Q: The target is transcription elongation factor GreA from Alphaproteobacteria.

Target sequence: MDKRPISREGFDSLVKELKDLKEVQRPEILKTVQWARSLGDLSENADYSAAKEKQRQIDKRIQFIEGVIENAAIIDVDSLTGDRVVFGARVVAEDEDGNRMQCRILSDIESDGKQVISCTSPVGRAMIGRCVGDTCIVKLPSGEKEYEILEVKFKE

Starting minibinder sequence: QLPFDDFEMTDSEFNIFVELFNAMAIGPKAFEKARAELERDLEKSGDPELDEFFEELVRILREEMAQ

Predicted complex (target, then binder):
């Protein structure tokens, strides 16, 4: 069974998006498809083709979210303490050049690639398990980059 | 000291690691609850390689908690 970690906030956000997709967006695009259909020859109807593509994207998103929700492992990130990087940690790290990065490690669904980093990303995998004072090596397409963990906290 | 430092984990394996490691960080009761739930989920999936990874991971983390 392939369960995926996610925070409570991330899970609730997906449930809200799923509801909106099913109750608002899909019904609206179906009306648009019907309207475009009434305009004539479907094989040359750009409005119909665009509406059907949008419907397909909505249906694909619904299926994806349903799969994530079904296989979610909701991780309690509110009870965590200490100086070890785990899922939900807020991390300050410093590279070899003295440049600092600050991020929170959560699921790929919650990730923006900047302030929130996926736990399964190269950075996330390298940092999970490290303590303050440890170094880790991140394997990037541009080469390896070394970070020192300076701070770990769980509340803002 | 860090288990799995050089481990090449699949995404599925790493997700199990994250769940158990976070539970261990909360405490022994949370760890055993997560372990039991994962064991039930793994029985449903019937993936022998993932079962083997899970059993080895649990062994390693229990050793870590005993220190």

A: All structures and all effects of sequence changes described here come from computed predictions, not measurements.

Q: With the starting binder as the template, what do D5W and F14H do?

A: This variant is predicted to bind worse. The binder's loop residue D5 forms a salt bridge with target R130, while tryptophan finds no stable partner. In helix 1, F14 lies against target C119, T120, R125 and I128. Histidine hydrogen-bonds to the backbone of C119 but no longer reaches I128. The lost charge pair and the reduced hydrophobic cover could both contribute.

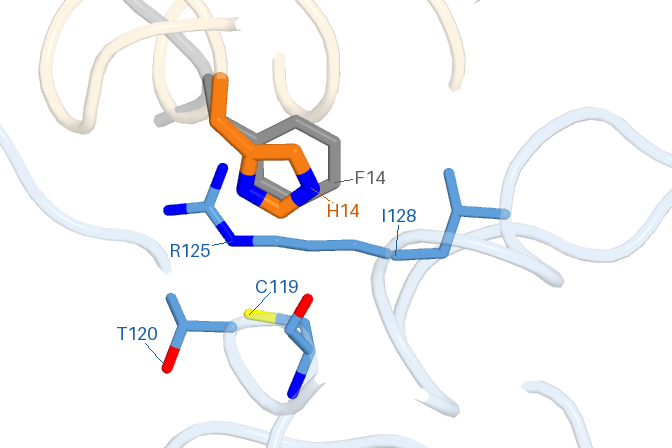
F14H beside target C119, T120, R125 and I128, with the old side chain gray, the new one orange and target residues blue. The close-ups each come from a single predicted structure, whose polar contacts are dashed; only those that persist from model to model count as bonds in the text.

Q: What about D5W together with D11R?

A: Computed binding goes down sharply, and the binder cannot be placed reliably. In the template, binder D5 and D11 pair with target R130 and R125, respectively. The edits remove both negative charges and put a positive one near R125, which probably suits this arginine-bearing surface poorly.

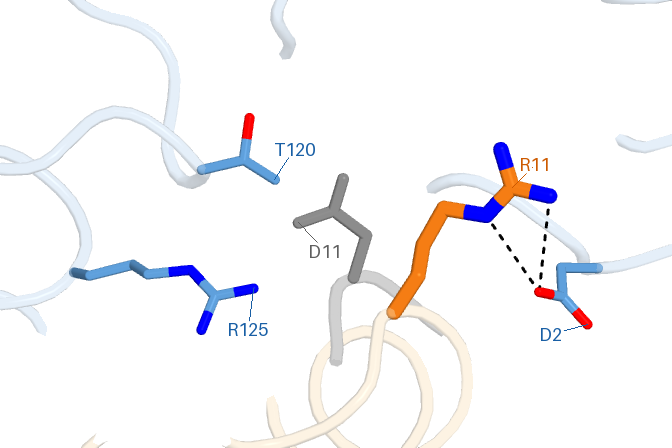
D11R with target D2, T120 and R125.

Q: How do S12A and D41M fare?

A: They score about level with the template and are not kept. Binder S12 has no consistent contact, and alanine only grazes target M1. In helix 2, methionine gives up D41's salt bridge to target K3 but rests against both M1 and K3, while binder L38 also reaches K3. The added packing may offset the lost charge pair.

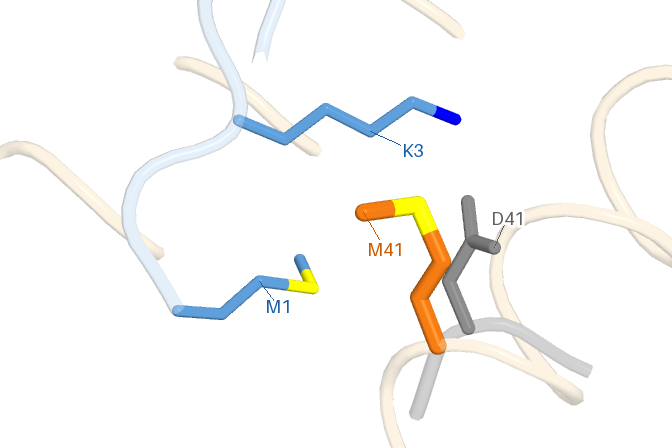
D41M beside target M1 and K3.

Q: What happens with T10D and N22V?

A: The variant is predicted to bind far worse. Binder T10 only brushes target R125, but N22 in helix 1 fits against target I75, V86 and F87 and hydrogen-bonds to the F87 backbone. Valine's side chain cannot make that bond, and its branched shape is less favorable in a helix. With no dependable model of this complex, though, neither edit can be singled out.

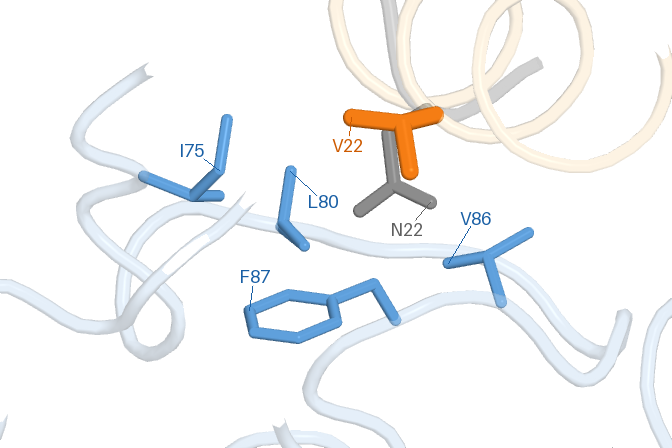
N22V among target I75, L80, V86 and F87.

Q: And N15E with I26Y?

A: That pair scores far below the template, leaving the binding arrangement uncertain. Both positions are in helix 1, where N15 rests on target P5 and I26 skims target D76 and L80. Either a new charge beside the proline or a bulkier ring at position 26 might be hard to accommodate.

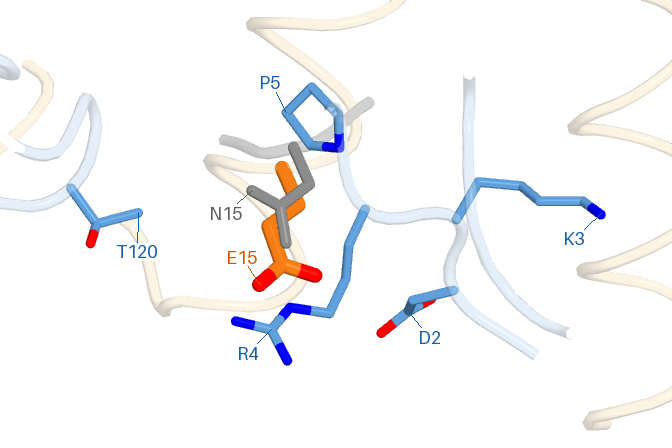
N15E near target D2, K3, R4, P5 and T120.

Q: What if F14Q and N15Q are made together?

A: They are predicted to weaken binding greatly, and the new contacts cannot be established. Binder F14 normally covers the patch around target C119 and I128, with its neighbor N15 on target P5. Exchanging the aromatic ring for a flexible polar chain plausibly costs packing, although the longer amide at position 15 may also matter.

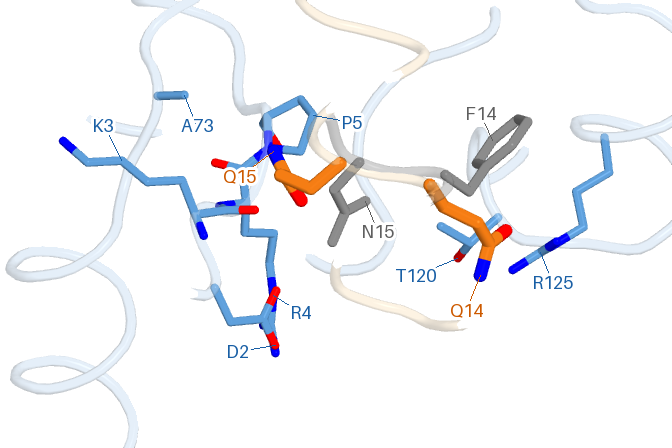
F14Q and N15Q laid onto the template's pose, near target K3, P5, T120 and R125.

Q: How does the variant with V18M and S45M compare?

A: It scores below the template. Binder V18 in helix 1 touches target P5 and F87, whereas methionine touches P5, C119 and I128. In helix 2, position 45 meets target M1 either way. Some contacts appear elsewhere, but binder F14 loses target T120 and binder N15 loses target P5, suggesting that the longer side chain at 18 shifts how the helix sits.

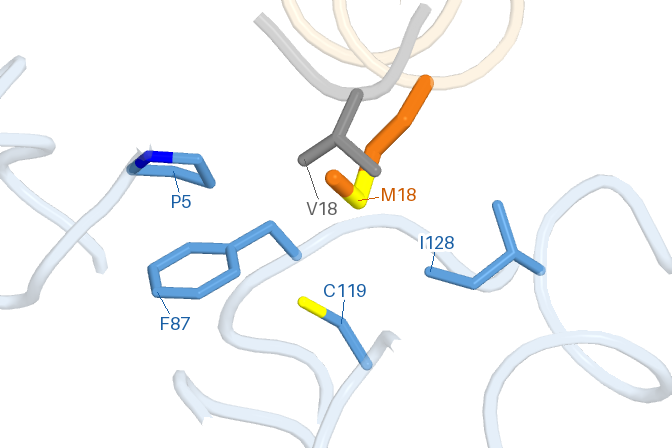
V18M with target P5, F87, C119 and I128.

Q: What is the effect of F14D and F17Y?

A: Computed binding goes down. Aspartate at binder position 14 forms a salt bridge with target R125 but gives up the ring's contacts with target C119, T120 and I128. Tyrosine at 17 engages I128 more fully than phenylalanine does, while binder M9 loses its backbone hydrogen bond to R125. The new charge pair apparently does not make up for these losses.

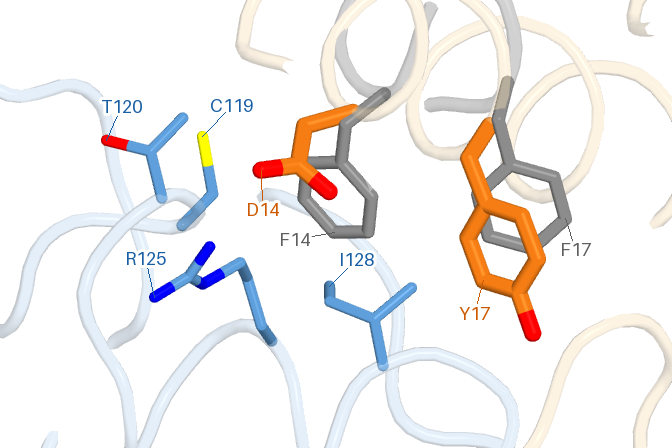
F14D and F17Y beside target C119, T120, R125 and I128.

Q: What about D6P and F21L?

A: This variant is predicted to bind far better and becomes the template. Binder D6 has no regular partner, whereas proline lies against target R125 and hydrogen-bonds to it through the backbone. Next to it, binder F7 gains contact with target P122 and A126. Proline restricts the backbone, so it may hold the loop in a shape that fits.

In helix 1, F21 rests on target R84, V86 and G129, which the smaller leucine only grazes, and binder M24 now reaches R84. The loop offers the more obvious explanation, but the two edits are not tested separately.

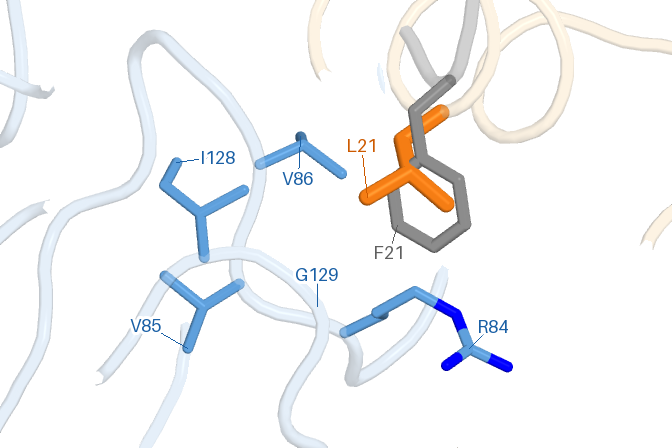
F21L near target R84, V86, I128 and G129.

Q: On that template, what do F7D and L38M do?

A: They are predicted to weaken binding. The binder's F7 spans target P122, A126 and K139, while aspartate makes only glancing contact with K139. In helix 2, L38M loses a faint touch on target M1. Reduced loop packing is a plausible cause, though binder A25 also loses its hydrogen bonds with target T81 and its contact with target V86.

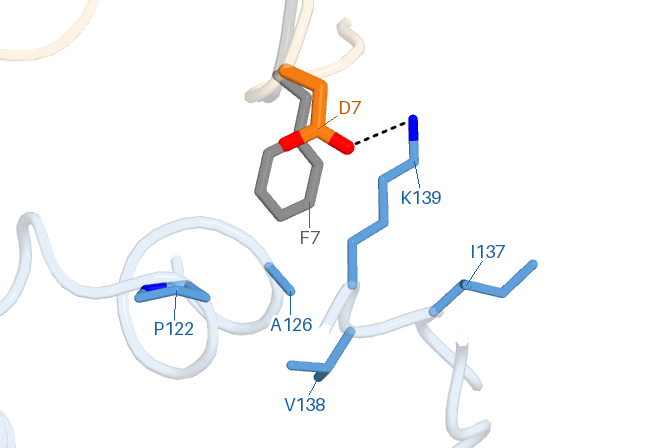
F7D with target P122, A126, I137 and K139.

Q: And P6I with I16V?

A: The pair scores below the template. Isoleucine at binder position 6 retains the packing and backbone hydrogen bond with target R125, and position 16 has no lasting contact before or after. Binder F7 does slip off target P122. The contacts explain little, but the result fits a role for proline in shaping the loop.

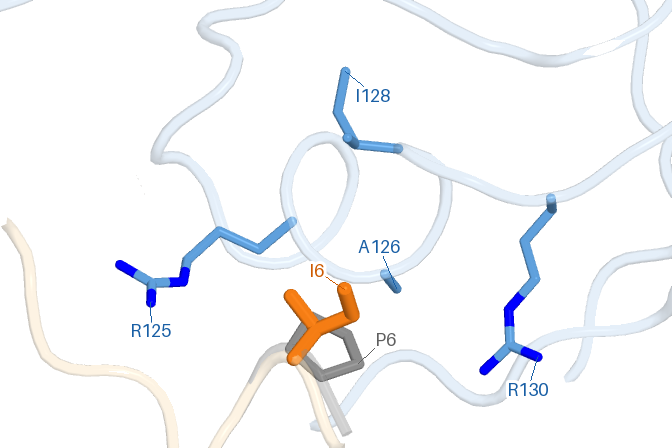
P6I beside target R125, A126, I128 and R130.

Q: How do M9D and V18L turn out?

A: The variant is predicted to bind worse. Binder position 9 keeps its backbone hydrogen bond to target R125. Leucine at 18 stays on target F87 but leaves P5 for C119 and I128. Despite some new contacts elsewhere, binder F7 loses target P122 and A126, and binder N15 loses a hydrogen bond to the backbone of target K3. As with V18M, extra bulk may be displacing neighbors.

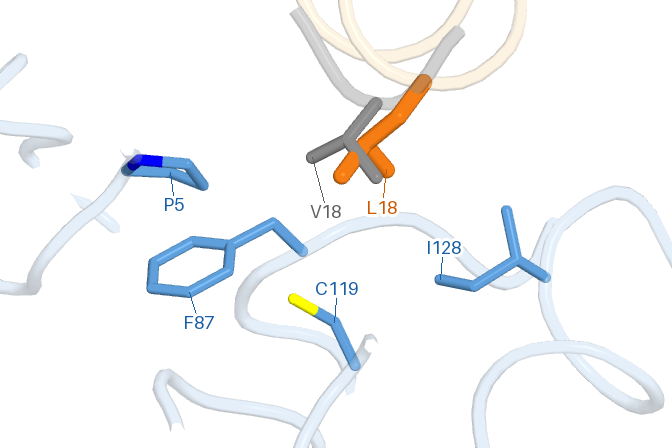
V18L among target P5, F87, C119 and I128.

Q: What comes of L2Q and E64A?

A: Computed binding drops steeply. Both binder residues engage target R84 in the template, L2 by packing from the loop and E64 through a salt bridge from helix 3. Glutamine instead hydrogen-bonds to the backbone of target I128, and alanine has no persistent contact. This suggests that holding R84 matters, without showing which partner matters more.

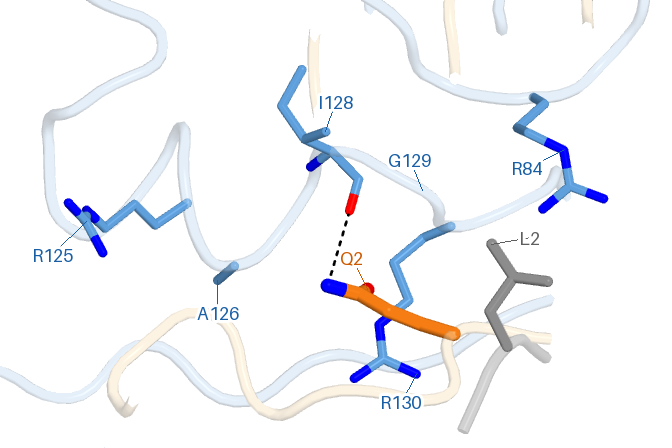
L2Q near target R84, I128, G129 and R130.

Q: What do F7Q and N15F do?

A: They are predicted to strengthen binding, and both enter the template. Binder N15 touches target P5 and bonds to the backbone of target K3. Phenylalanine trades that bond for broad packing across target M1, K3, R4, P5 and A73.

In the loop, glutamine at 7 leaves target P122 but lies along R125, A126 and K139 and hydrogen-bonds to the K139 backbone. Binder E8 also gains a salt bridge with K139. Unlike the shorter aspartate, glutamine keeps this position engaged, so either edit could be contributing.

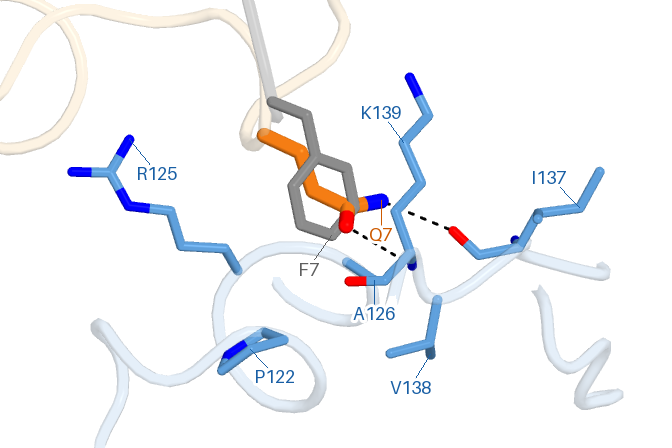
F7Q with target P122, R125, A126 and K139.

Q: From there, what about E19M and L38F?

A: Predicted binding is essentially unchanged, so the template stays. Methionine at binder position 19 keeps the contact with target I75 and adds A73. Phenylalanine at 38 sits more fully against target M1 than leucine does, while binder D41 loses M1. These added hydrophobic contacts seem to bring no net benefit.

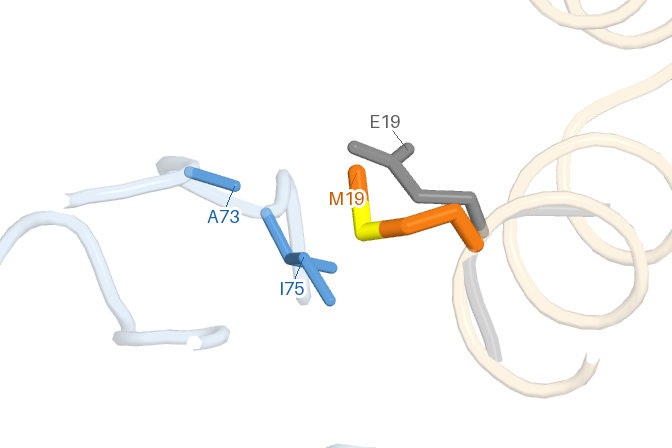
E19M beside target A73 and I75.

Q: How does F14L with N22A compare?

A: It scores about the same and is not carried forward. Leucine at binder position 14 holds target T120 and R125 but not C119 or I128. Alanine at 22 keeps only target I75, losing the hydrogen bond to target F87. Meanwhile binder V18, I26 and D41 gain contacts with target F87, L80 and K3, respectively, which may compensate. Neither the ring nor the amide appears indispensable in this template.

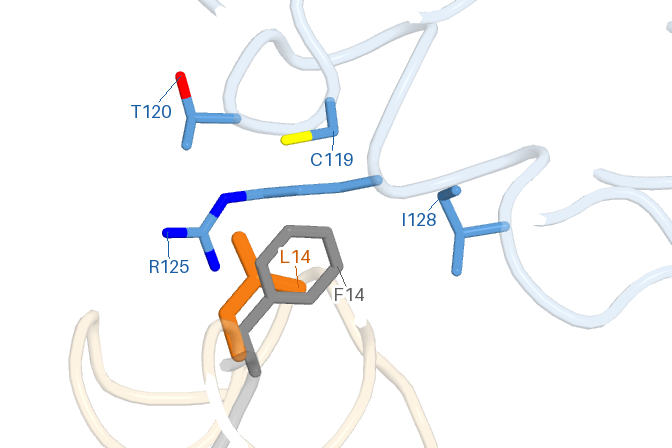
F14L with target C119, T120, R125 and I128.

Q: What happens with Q1K and F15E?

A: The variant is predicted to bind worse. Binder Q1 hydrogen-bonds to target R130 and touches target D134, whereas lysine brings a positive charge close to that arginine. Glutamate at 15 replaces the ring's broad packing with a salt bridge to target R4, but it also sits near the negative target D2. Repulsion at either site and lost packing are all plausible costs.

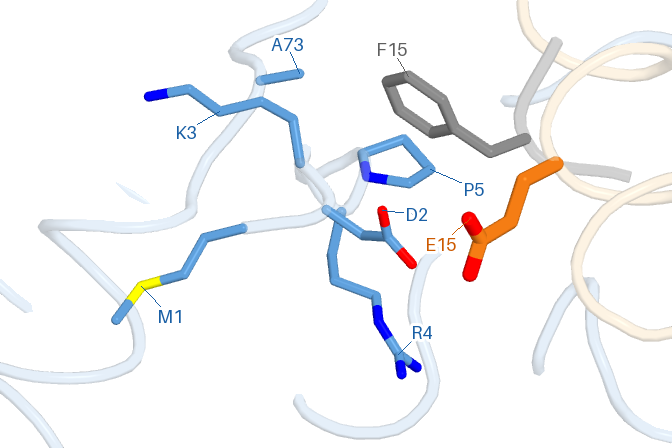
F15E among target M1, D2, K3, R4, P5 and A73.

Q: And F15G with N22I?

A: Computed binding goes down. Glycine at binder position 15 loses the ring's contacts with the target's N-terminal segment and A73, and it tends to destabilize helices. Isoleucine at 22 lies against target P5, I75 and F87 without asparagine's hydrogen bond. Since the N22A variant tolerates losing that bond, F15G is the likelier cause, though branching at 22 could also hurt.

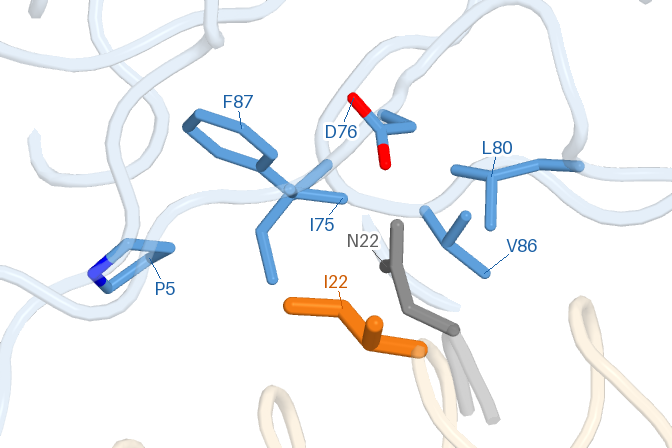
N22I near target P5, I75, V86 and F87.

Q: What about D11E and N22A?

A: The variant scores on a par with the template, and neither edit is kept. Binder D11 pairs with target R125, while the longer glutamate pairs with target R4. Alanine at 22 again keeps only target I75, as binder V18 and I26 pick up target F87 and L80. Some contacts are lost, including binder D5's salt bridge with target K139, and the exchanges appear to balance.

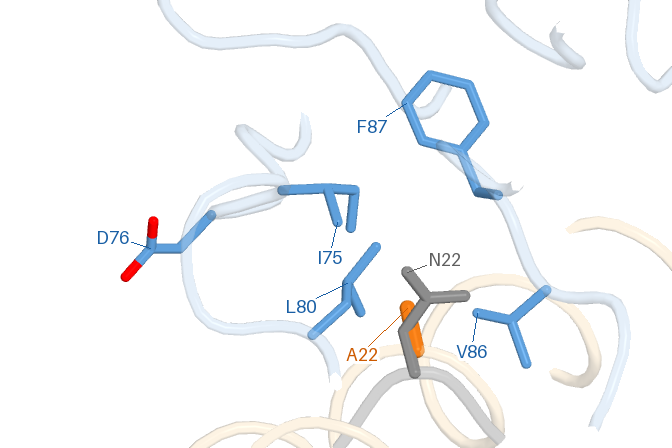
N22A with target I75, L80, V86 and F87.

Q: Which design is best overall?

A: The template carrying D6P, F7Q, N15F and F21L is predicted to bind far better than the start, and its interface is modelled with confidence.

Its sequence: QLPFDPQEMTDSEFFIFVELLNAMAIGPKAFEKARAELERDLEKSGDPELDEFFEELVRILREEMAQ

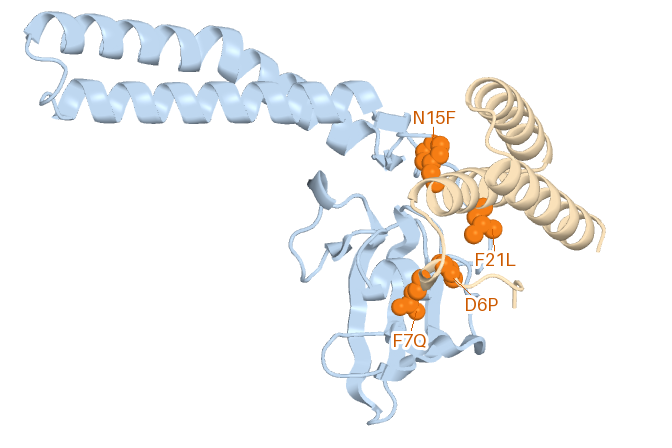
The whole final complex, with the target pale blue, the binder pale orange and side chains that differ from the start as orange spheres.

Q: What does this target want from a binder?

A: The predictions favor a loop fitted along target R125, A126 and K139, with proline at binder position 6 and a side chain at 7 long enough to pack there, such as glutamine. Acidic partners seem to suit the target's basic residues: binder D5 and E8 meet K139, D11 meets R125, and E64 meets R84, with binder L2 packed alongside.

In helix 1, they favor phenylalanine at 15 over the target's N-terminal segment, a hydrophobic residue at 14 against target T120 and R125, compact valine at 18 and leucine at 21. Position 22 accepts asparagine or alanine beside target I75.

They disfavor variants with polar replacements at binder position 14, glutamate or glycine at 15, aspartate at 7, longer side chains at 18, or valine or isoleucine at 22. The same goes for adding positive charge near target R125 or R130, or stripping target R84 of its partners. Because every variant changes two positions, each single-residue preference remains an inference.